Fitting a nanobody to the strands and loops of a PepSY domain

This site asks a binder to cover greasy side chains while also satisfying the charges and exposed backbone around them. The target is a PepSY domain-containing protein from Sphingomonadaceae, possibly one domain of it. All structures and binding outcomes here come from computation, with nothing measured.

Target sequence: MINLNDASRRSALFRAIRDAGLACQNVIQAERLPDEKEGPVWRAQCEDKSYHLVIVQADGTANVVSRTR

Starting nanobody: DVQLVESGGGLVQPGGSLRLSCAASGRTISNSMFGWFRQAPGKEREFVVAINSSGSTKDAVSLEGRFTISRDNAKNTVYLQINSLRPEDTAVYYCASVRTHNGPVPPLESFYEYWGQGTLVTVSS

Predicted starting complex, target first:
């Protein structure tokens, strides 16, 4: 995730959100938040203005929560 | 648009037990993760225990399993059972929530979006 360009990063975040069963047609913005002890946290904004926080763990799995911002 | 109200705090004796409640309103809790945090005087707020929407839990290892979270989706309420109370458990206890759709329960304060005002637990010395 950290080593991807922005377009590839947004695509990877989109797939993580879709695989979590969430409605997201496209990730239009990705922002890296301060790292947590469990790994980098990404804030993804979808085209419909929904927001999700995504942590990609060392084993490649993603933890996703839905936020209002 | 989610409100959380903690209750059940009070003065207890060392070695006692206490159950805290977190009543949620505004949305049903079936798709939410809940966590309990606490803040002792002069200390930073710390993670206690959390439960995801499927009922899977994670607790802080330093608390030695004395803290148990449960949820009752029909009552829209989350509970914290505290056993073997010690004076160092004196703190304001906060309920927090966020919608979640997958994954393990992270002990990360920054993931939680909604917070209650807290309920005070005092363990006499």
């Amino acid at each position: 995730m950290i080593n991807l360009n922005d377009a590839s990063r947004r695509s990877a975040l989109f797939r993580a959100i879709r695989d979590a069963g969430l409605a997201c047609q496209n990730v239009i913005q990705a922002e890296r938040l301060p790292d947590e002890k469990e790994g980098p946290v990404w804030r993804a904004q979808c085209e419909d203005k929904s927001y999700h926080l995504v942590i990609v763990q060392a084993d490649g799995t993603a933890n996703v929560v839905s936020r209002t911002r | 648009d989610v409100q959380l109200v903690e209750s059940g705090g009070g003065l207890v004796q060392p070695g006692g037990s206490l159950r805290l409640s977190c009543a949620a309103s505004g949305r049903t809790i079936s798709n939410s993760m809940f966590g309990w945090f606490r803040q002792a005087p002069g200390k930073e707020r710390e993670f206690v225990v959390a439960i995801n929407s499927s009922g899977s839990t994670k607790d802080a290892v330093s608390l030695e399993g004395r803290f148990t979270i449960s949820r009752d989706n029909a009552k829209n309420t989350v509970y914290l059972q505290i056993n073997s109370l010690r004076p160092e458990d004196t703190a304001v206890y906060y309920c927090a929530s966020v919608r979640t759709h997958n994954g393990p329960v992270p002990p990360l304060e920054s993931f939680y979006e909604y917070w209650g005002q807290g309920t005070l637990v005092t363990v006499s010395s």

Numbering runs sequentially along each chain rather than by an antibody scheme. The target offers hydrophobic Ile55 and Val65 on its strands, a charged loop at Glu36, Lys37 and Glu38, and a polar stretch from Ser66 to Thr68. The nanobody meets these with its CDR3 loop. Each mutation is made in the nanobody, and each variant is compared with the reference, the best design so far, initially the starting sequence.

Val98Pro is predicted to bind worse. Val98, in CDR3, rests on target Val65, and the variant has no reliable docked structure. Proline restricts the backbone and removes its NH, which may disturb the base of the loop.

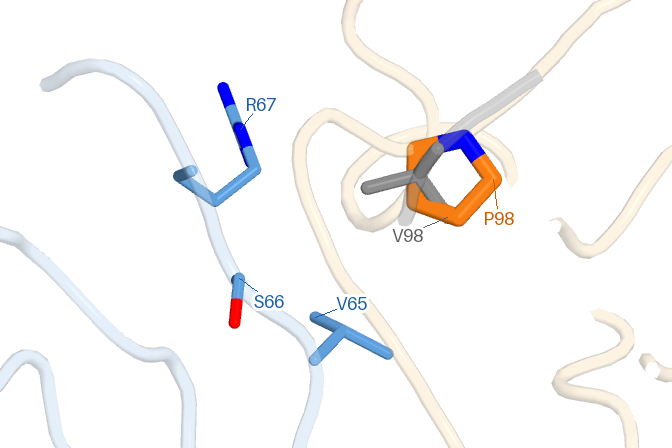
Val98Pro overlaid on the earlier pose near target Val65, Ser66 and Arg67, with the old side chain gray, the new one orange and target residues blue. Each close-up shows one of several predicted models, with close polar atoms joined by dashes; the text counts only contacts that most of the models share.

Arg99Tyr comes out behind in the prediction. Arg99 lies against target Ser66, and their backbones share a hydrogen bond. With tyrosine the complex cannot be placed confidently, perhaps because a rigid ring fits less easily than a flexible chain.

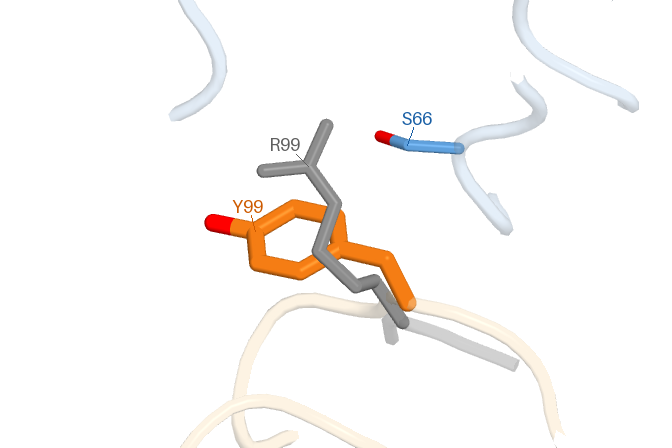
Arg99Tyr beside target Ser66.

Arg99His is also disfavored by the calculation. The placement is again uncertain, so a smaller ring does not appear to replace arginine at target Ser66 either.

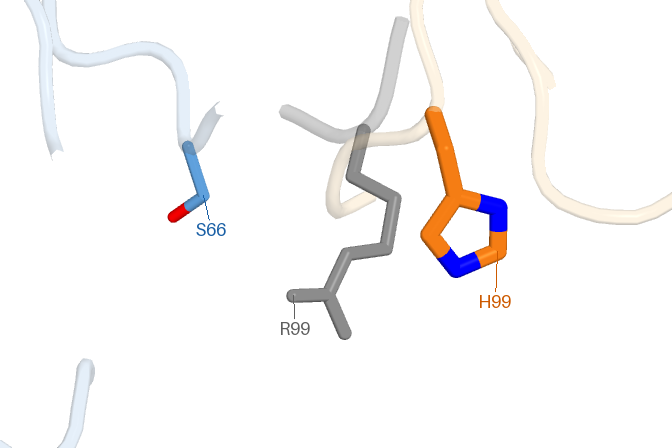
Arg99His beside target Ser66.

Arg99Leu/Asn102His/Leu108Ile leaves predicted binding about the same. Leu99 lacks the backbone bond to target Ser66, His102 grazes target Ala20 as asparagine did, and Ile108 touches target Glu38 as well as Glu36. Opposing effects may cancel, and the reference stays.

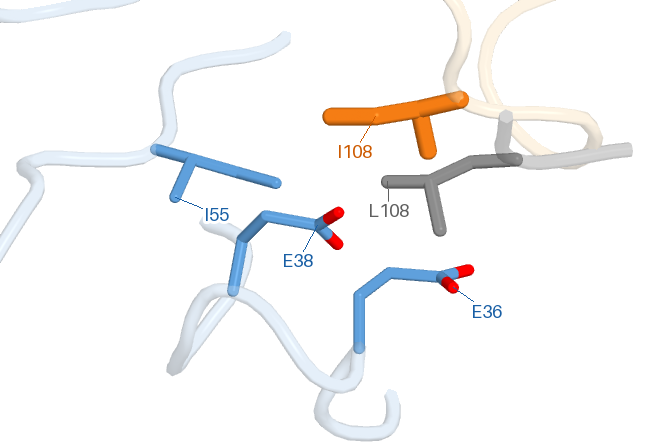
Leu108Ile with target Glu36, Glu38 and Ile55.

Ile29Phe makes no appreciable difference to the prediction. Ile29 sits in CDR1 without a persistent target contact, consistent with a neutral result, although the variant's pose is uncertain. It is not kept.

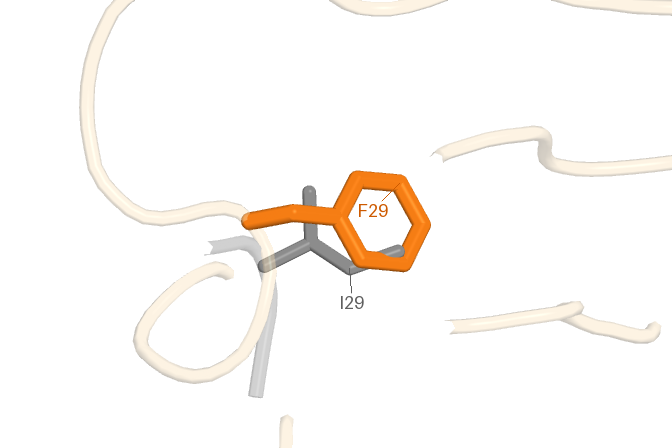
Ile29Phe, with no target residue close enough to draw.

Arg99His/His101Ser/Tyr114Ile is a predicted loss, with no dependable pose. His101 originally covers target Ala20 and Leu22, which serine may be too short to do, while Tyr114 only brushes target Thr68. Arg99His is unfavorable alone, so the other mutations cannot be judged.

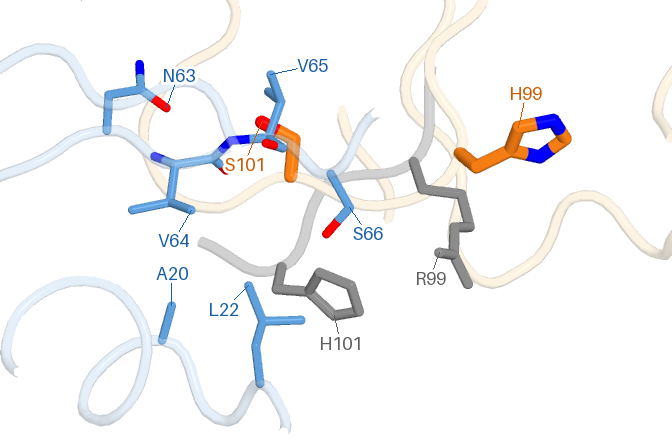
His101Ser and Arg99His overlaid on the earlier pose near target Ala20, Leu22 and Asn63 through Ser66.

Val98Ile/Pro107Thr/Ser110Val is predicted to diminish binding, and its docking is unresolved. The original residues meet target Val65, Glu38 and Glu36, respectively. Valine cannot reproduce the hydrogen bond from the Ser110 hydroxyl to that last glutamate, a plausible cost that this combination does not isolate.

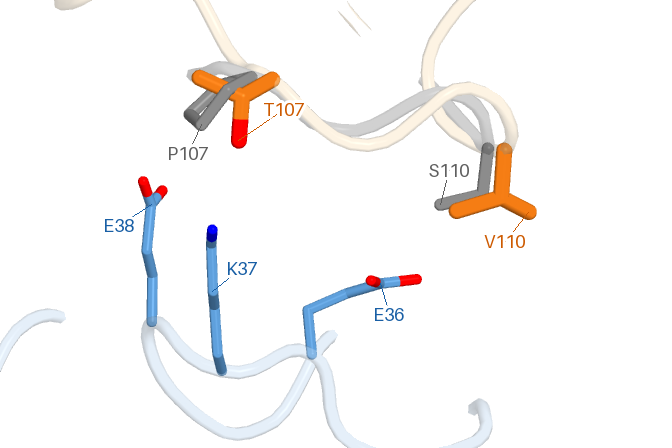
Ser110Val and Pro107Thr overlaid on the earlier pose near target Glu36, Lys37 and Glu38.

Pro106Arg fares worse in the calculation. Pro106 leans on target Asn63, whereas the arginine variant finds no convincing placement. The proline may help hold CDR3 in shape.

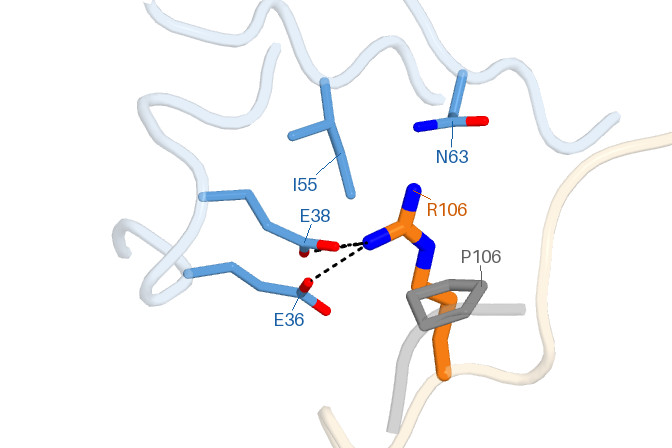
Pro106Arg with target Glu36, Glu38, Ile55 and Asn63.

Asn102Thr comes out level in the prediction. Asparagine only skims target Ala20, and threonine makes no lasting contact, so little seems to be at stake. The starting design remains the reference.

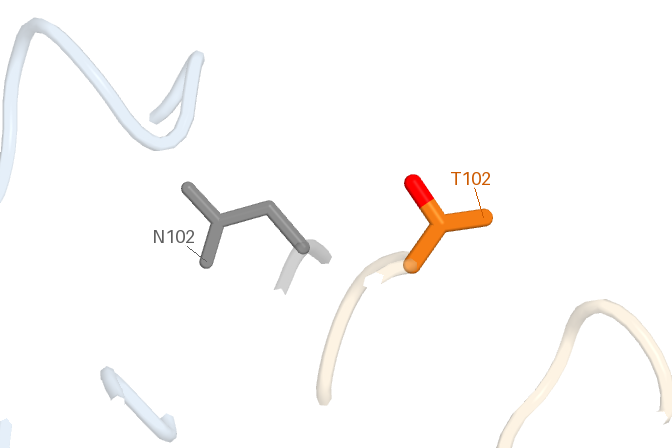
Asn102Thr, with the old binder overlaid on the new pose and no target residue close enough to draw.

Met33Ser/Pro104Phe/Leu108Ser is predicted to bind far better and becomes the reference. Pro104 offered a backbone hydrogen bond to target Asn63; Phe104 instead spreads over target Ile55, Asn63 and Val65, plausibly shielding the hydrophobic patch. Ser108 replaces leucine's packing against target Glu36 with a hydrogen bond, a natural match for a carboxylate. In CDR1, position 33 gives up a faint contact with target Val65.

Neighbors adjust too. His101 gains a backbone bond with target Val64, Phe111 leaves target Leu53 and Val65, and Glu113 loses its salt bridge to target Arg67. This variant alone cannot divide the credit among its mutations.

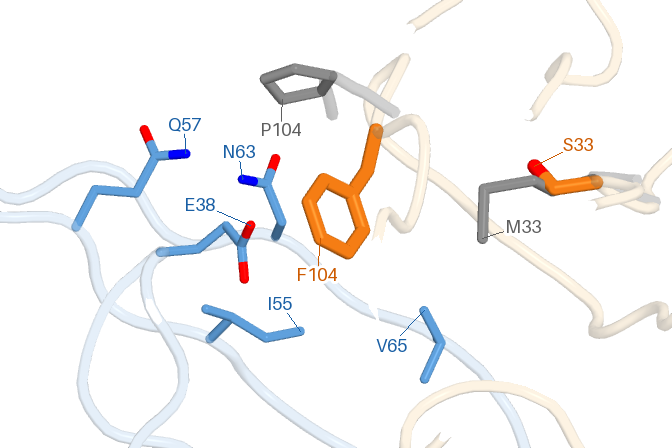
Pro104Phe and Met33Ser with target Glu38, Ile55, Gln57, Asn63 and Val65.

Phe111Leu is favored by the calculation and is carried forward. The phenylalanine touched target Glu36, Val41 and Ile55; leucine retains the Ile55 contact. Ser108 now also packs against target Glu36, while His101 loses its backbone bond to target Val64. With Phe104 on the same patch, a smaller hydrophobic residue may fit more comfortably.

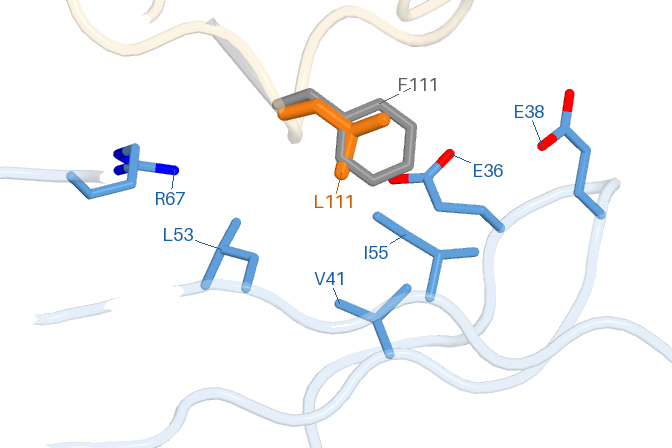
Phe111Leu with target Glu36, Glu38, Val41, Leu53, Ile55 and Arg67.

Thr100Val brings a large predicted loss. Thr100 sits against target Val65, but valine makes only glancing contact with target Val64 and Val65. The two side chains are similar in shape, so the hydroxyl may support the loop's conformation, though the contacts do not establish this.

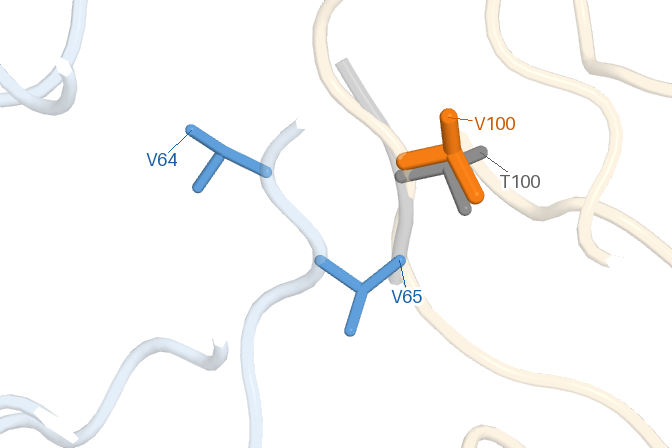
Thr100Val with target Val64 and Val65.

Tyr112Asn falls far behind in the prediction and yields no trustworthy pose. Tyr112 scarcely reaches target Arg67, so direct contact does not explain the drop. Its ring may brace the nanobody itself.

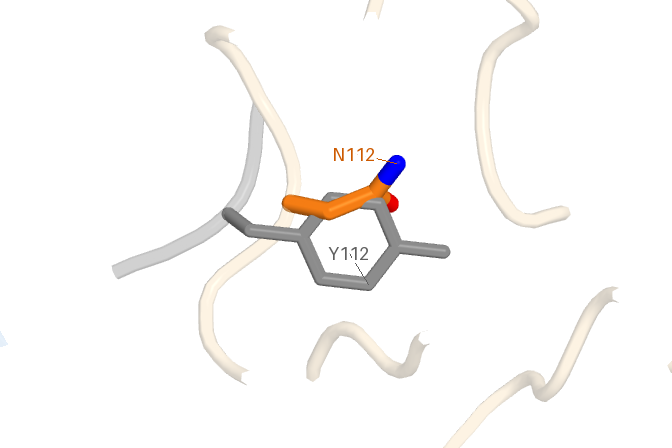
Tyr112Asn, with no target residue close enough to draw.

Pro107Val is predicted to boost binding and joins the reference. Proline packed against target Glu38; valine packs against both Lys37 and Glu38 and forms a backbone hydrogen bond to the latter. Replacing proline frees a backbone NH, which may help the loop engage this acidic site. Ser108 also gains a hydrogen bond to the backbone of target Lys37.

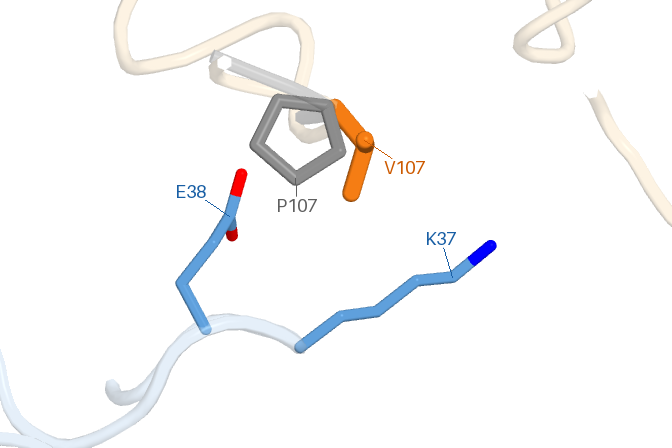
Pro107Val with target Lys37 and Glu38.

Phe104Pro, which restores the starting residue, is predicted to bind far worse. Proline touches target Gln57 and recovers its backbone bond to target Asn63, but abandons target Glu38, Ile55 and Val65. Arg99 and His101 also lose packing, and the return of the salt bridge from Glu113 to target Arg67 does not compensate. This reversal isolates Phe104 as a major contributor in the current reference, probably through hydrophobic burial.

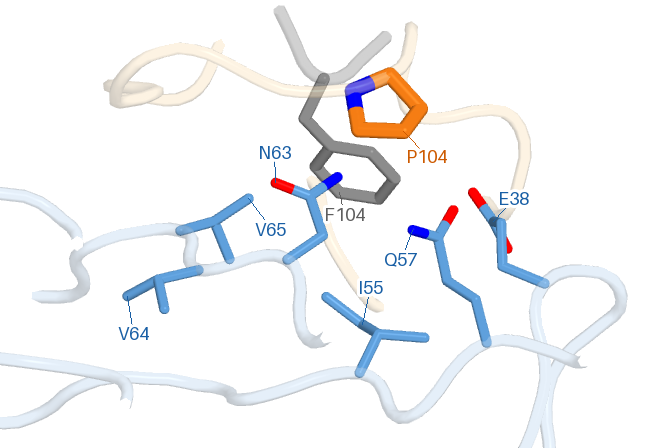
Phe104Pro with target Glu38, Ile55, Gln57, Asn63, Val64 and Val65.

Val98Ala comes out ahead in the prediction and gives a new reference. Alanine has only a light contact with target Val65, and Thr100 and His101 also stop packing there, while Glu113 regains its salt bridge to target Arg67. A small side chain that keeps its backbone NH may let the loop settle more favorably, an inference consistent with the earlier proline and isoleucine variants.

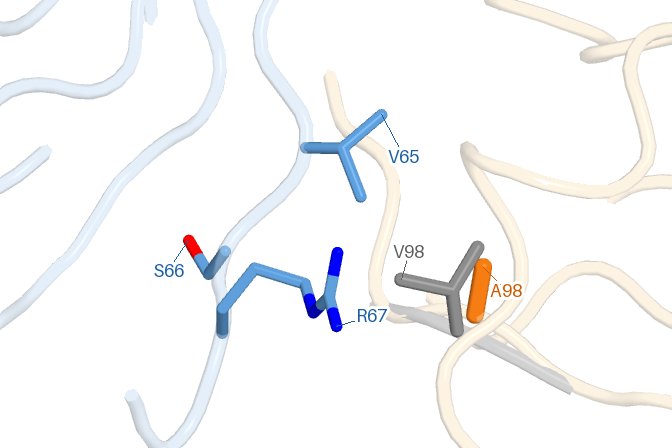
Val98Ala with target Val65, Ser66 and Arg67.

Arg99Leu, this time alone, is disfavored by the calculation. Leucine preserves both the backbone bond and the packing at target Ser66. Farther along, Glu113 loses its salt bridge to target Arg67, despite new hydrogen bonds from the nanobody to target Arg67, Thr68 and Arg69. That exchange may be the cost, although leucine was tolerated in the earlier combination, so its effect seems to depend on context.

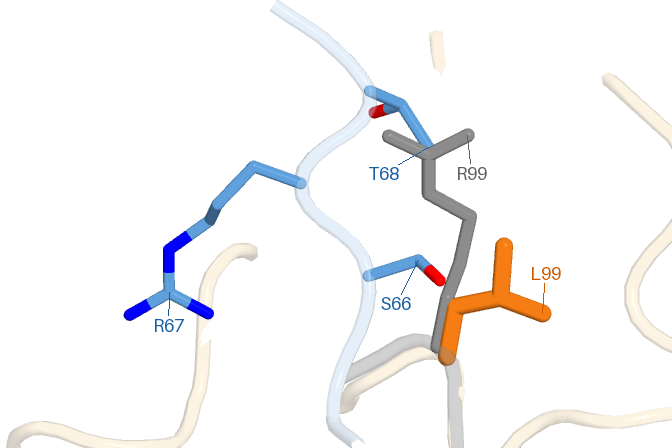
Arg99Leu with target Ser66, Arg67 and Thr68.

Pro106Arg, now made in the updated reference, is predicted to diminish binding sharply. Proline lies at the fringe of target Glu38, and arginine forms a salt bridge with it, but the nanobody adopts a different pose. Both tests of this mutation suggest that proline's shaping of the loop matters more than an attractive charge pair.

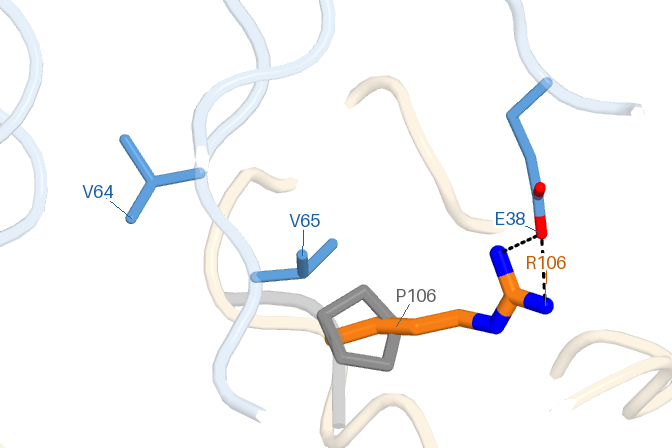
Pro106Arg, with the old binder overlaid on the new pose, near target Glu38, Val64 and Val65.

The best design overall carries Met33Ser/Val98Ala/Pro104Phe/Pro107Val/Leu108Ser/Phe111Leu. It is predicted to bind far better than the starting nanobody, with a confidently modelled interface.

Final nanobody: DVQLVESGGGLVQPGGSLRLSCAASGRTISNSSFGWFRQAPGKEREFVVAINSSGSTKDAVSLEGRFTISRDNAKNTVYLQINSLRPEDTAVYYCASARTHNGFVPVSESLYEYWGQGTLVTVSS

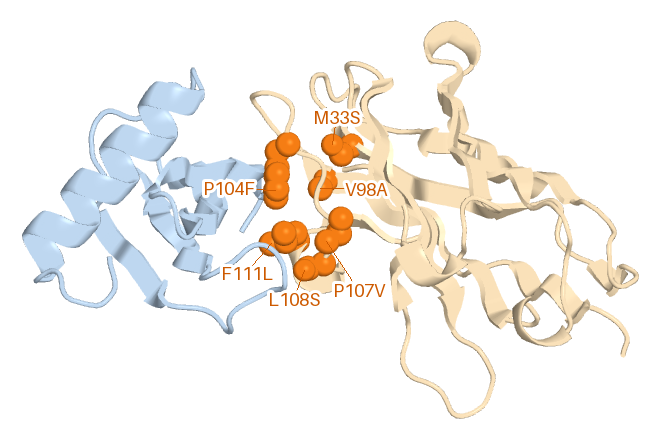
The final complex, with the target pale blue, the nanobody pale orange and side chains that differ from the start as orange spheres.

For this target, the predictions favor an aromatic side chain at nanobody position 104, covering target Ile55 and Val65, with the smaller leucine at 111 beside it. Against the target's Glu36 to Glu38 loop, they favor valine with its free backbone NH at 107. The best design also supplies hydrogen bonds there from Ser108 and Ser110, though neither is tested alone. Along the target's Val64 to Thr68 stretch, it uses His101 for packing and hydrogen bonding, Arg99 for backbone pairing with target Ser66, and Glu113 for a salt bridge to target Arg67.

The calculations also favor a small residue at 98 and the retention of Thr100, Pro106 and Tyr112, which may support the loop's shape. They argue against proline at 98 or 104, rings at 99, valine at 100, asparagine at 112 and arginine at 106, even when that arginine finds an acidic partner.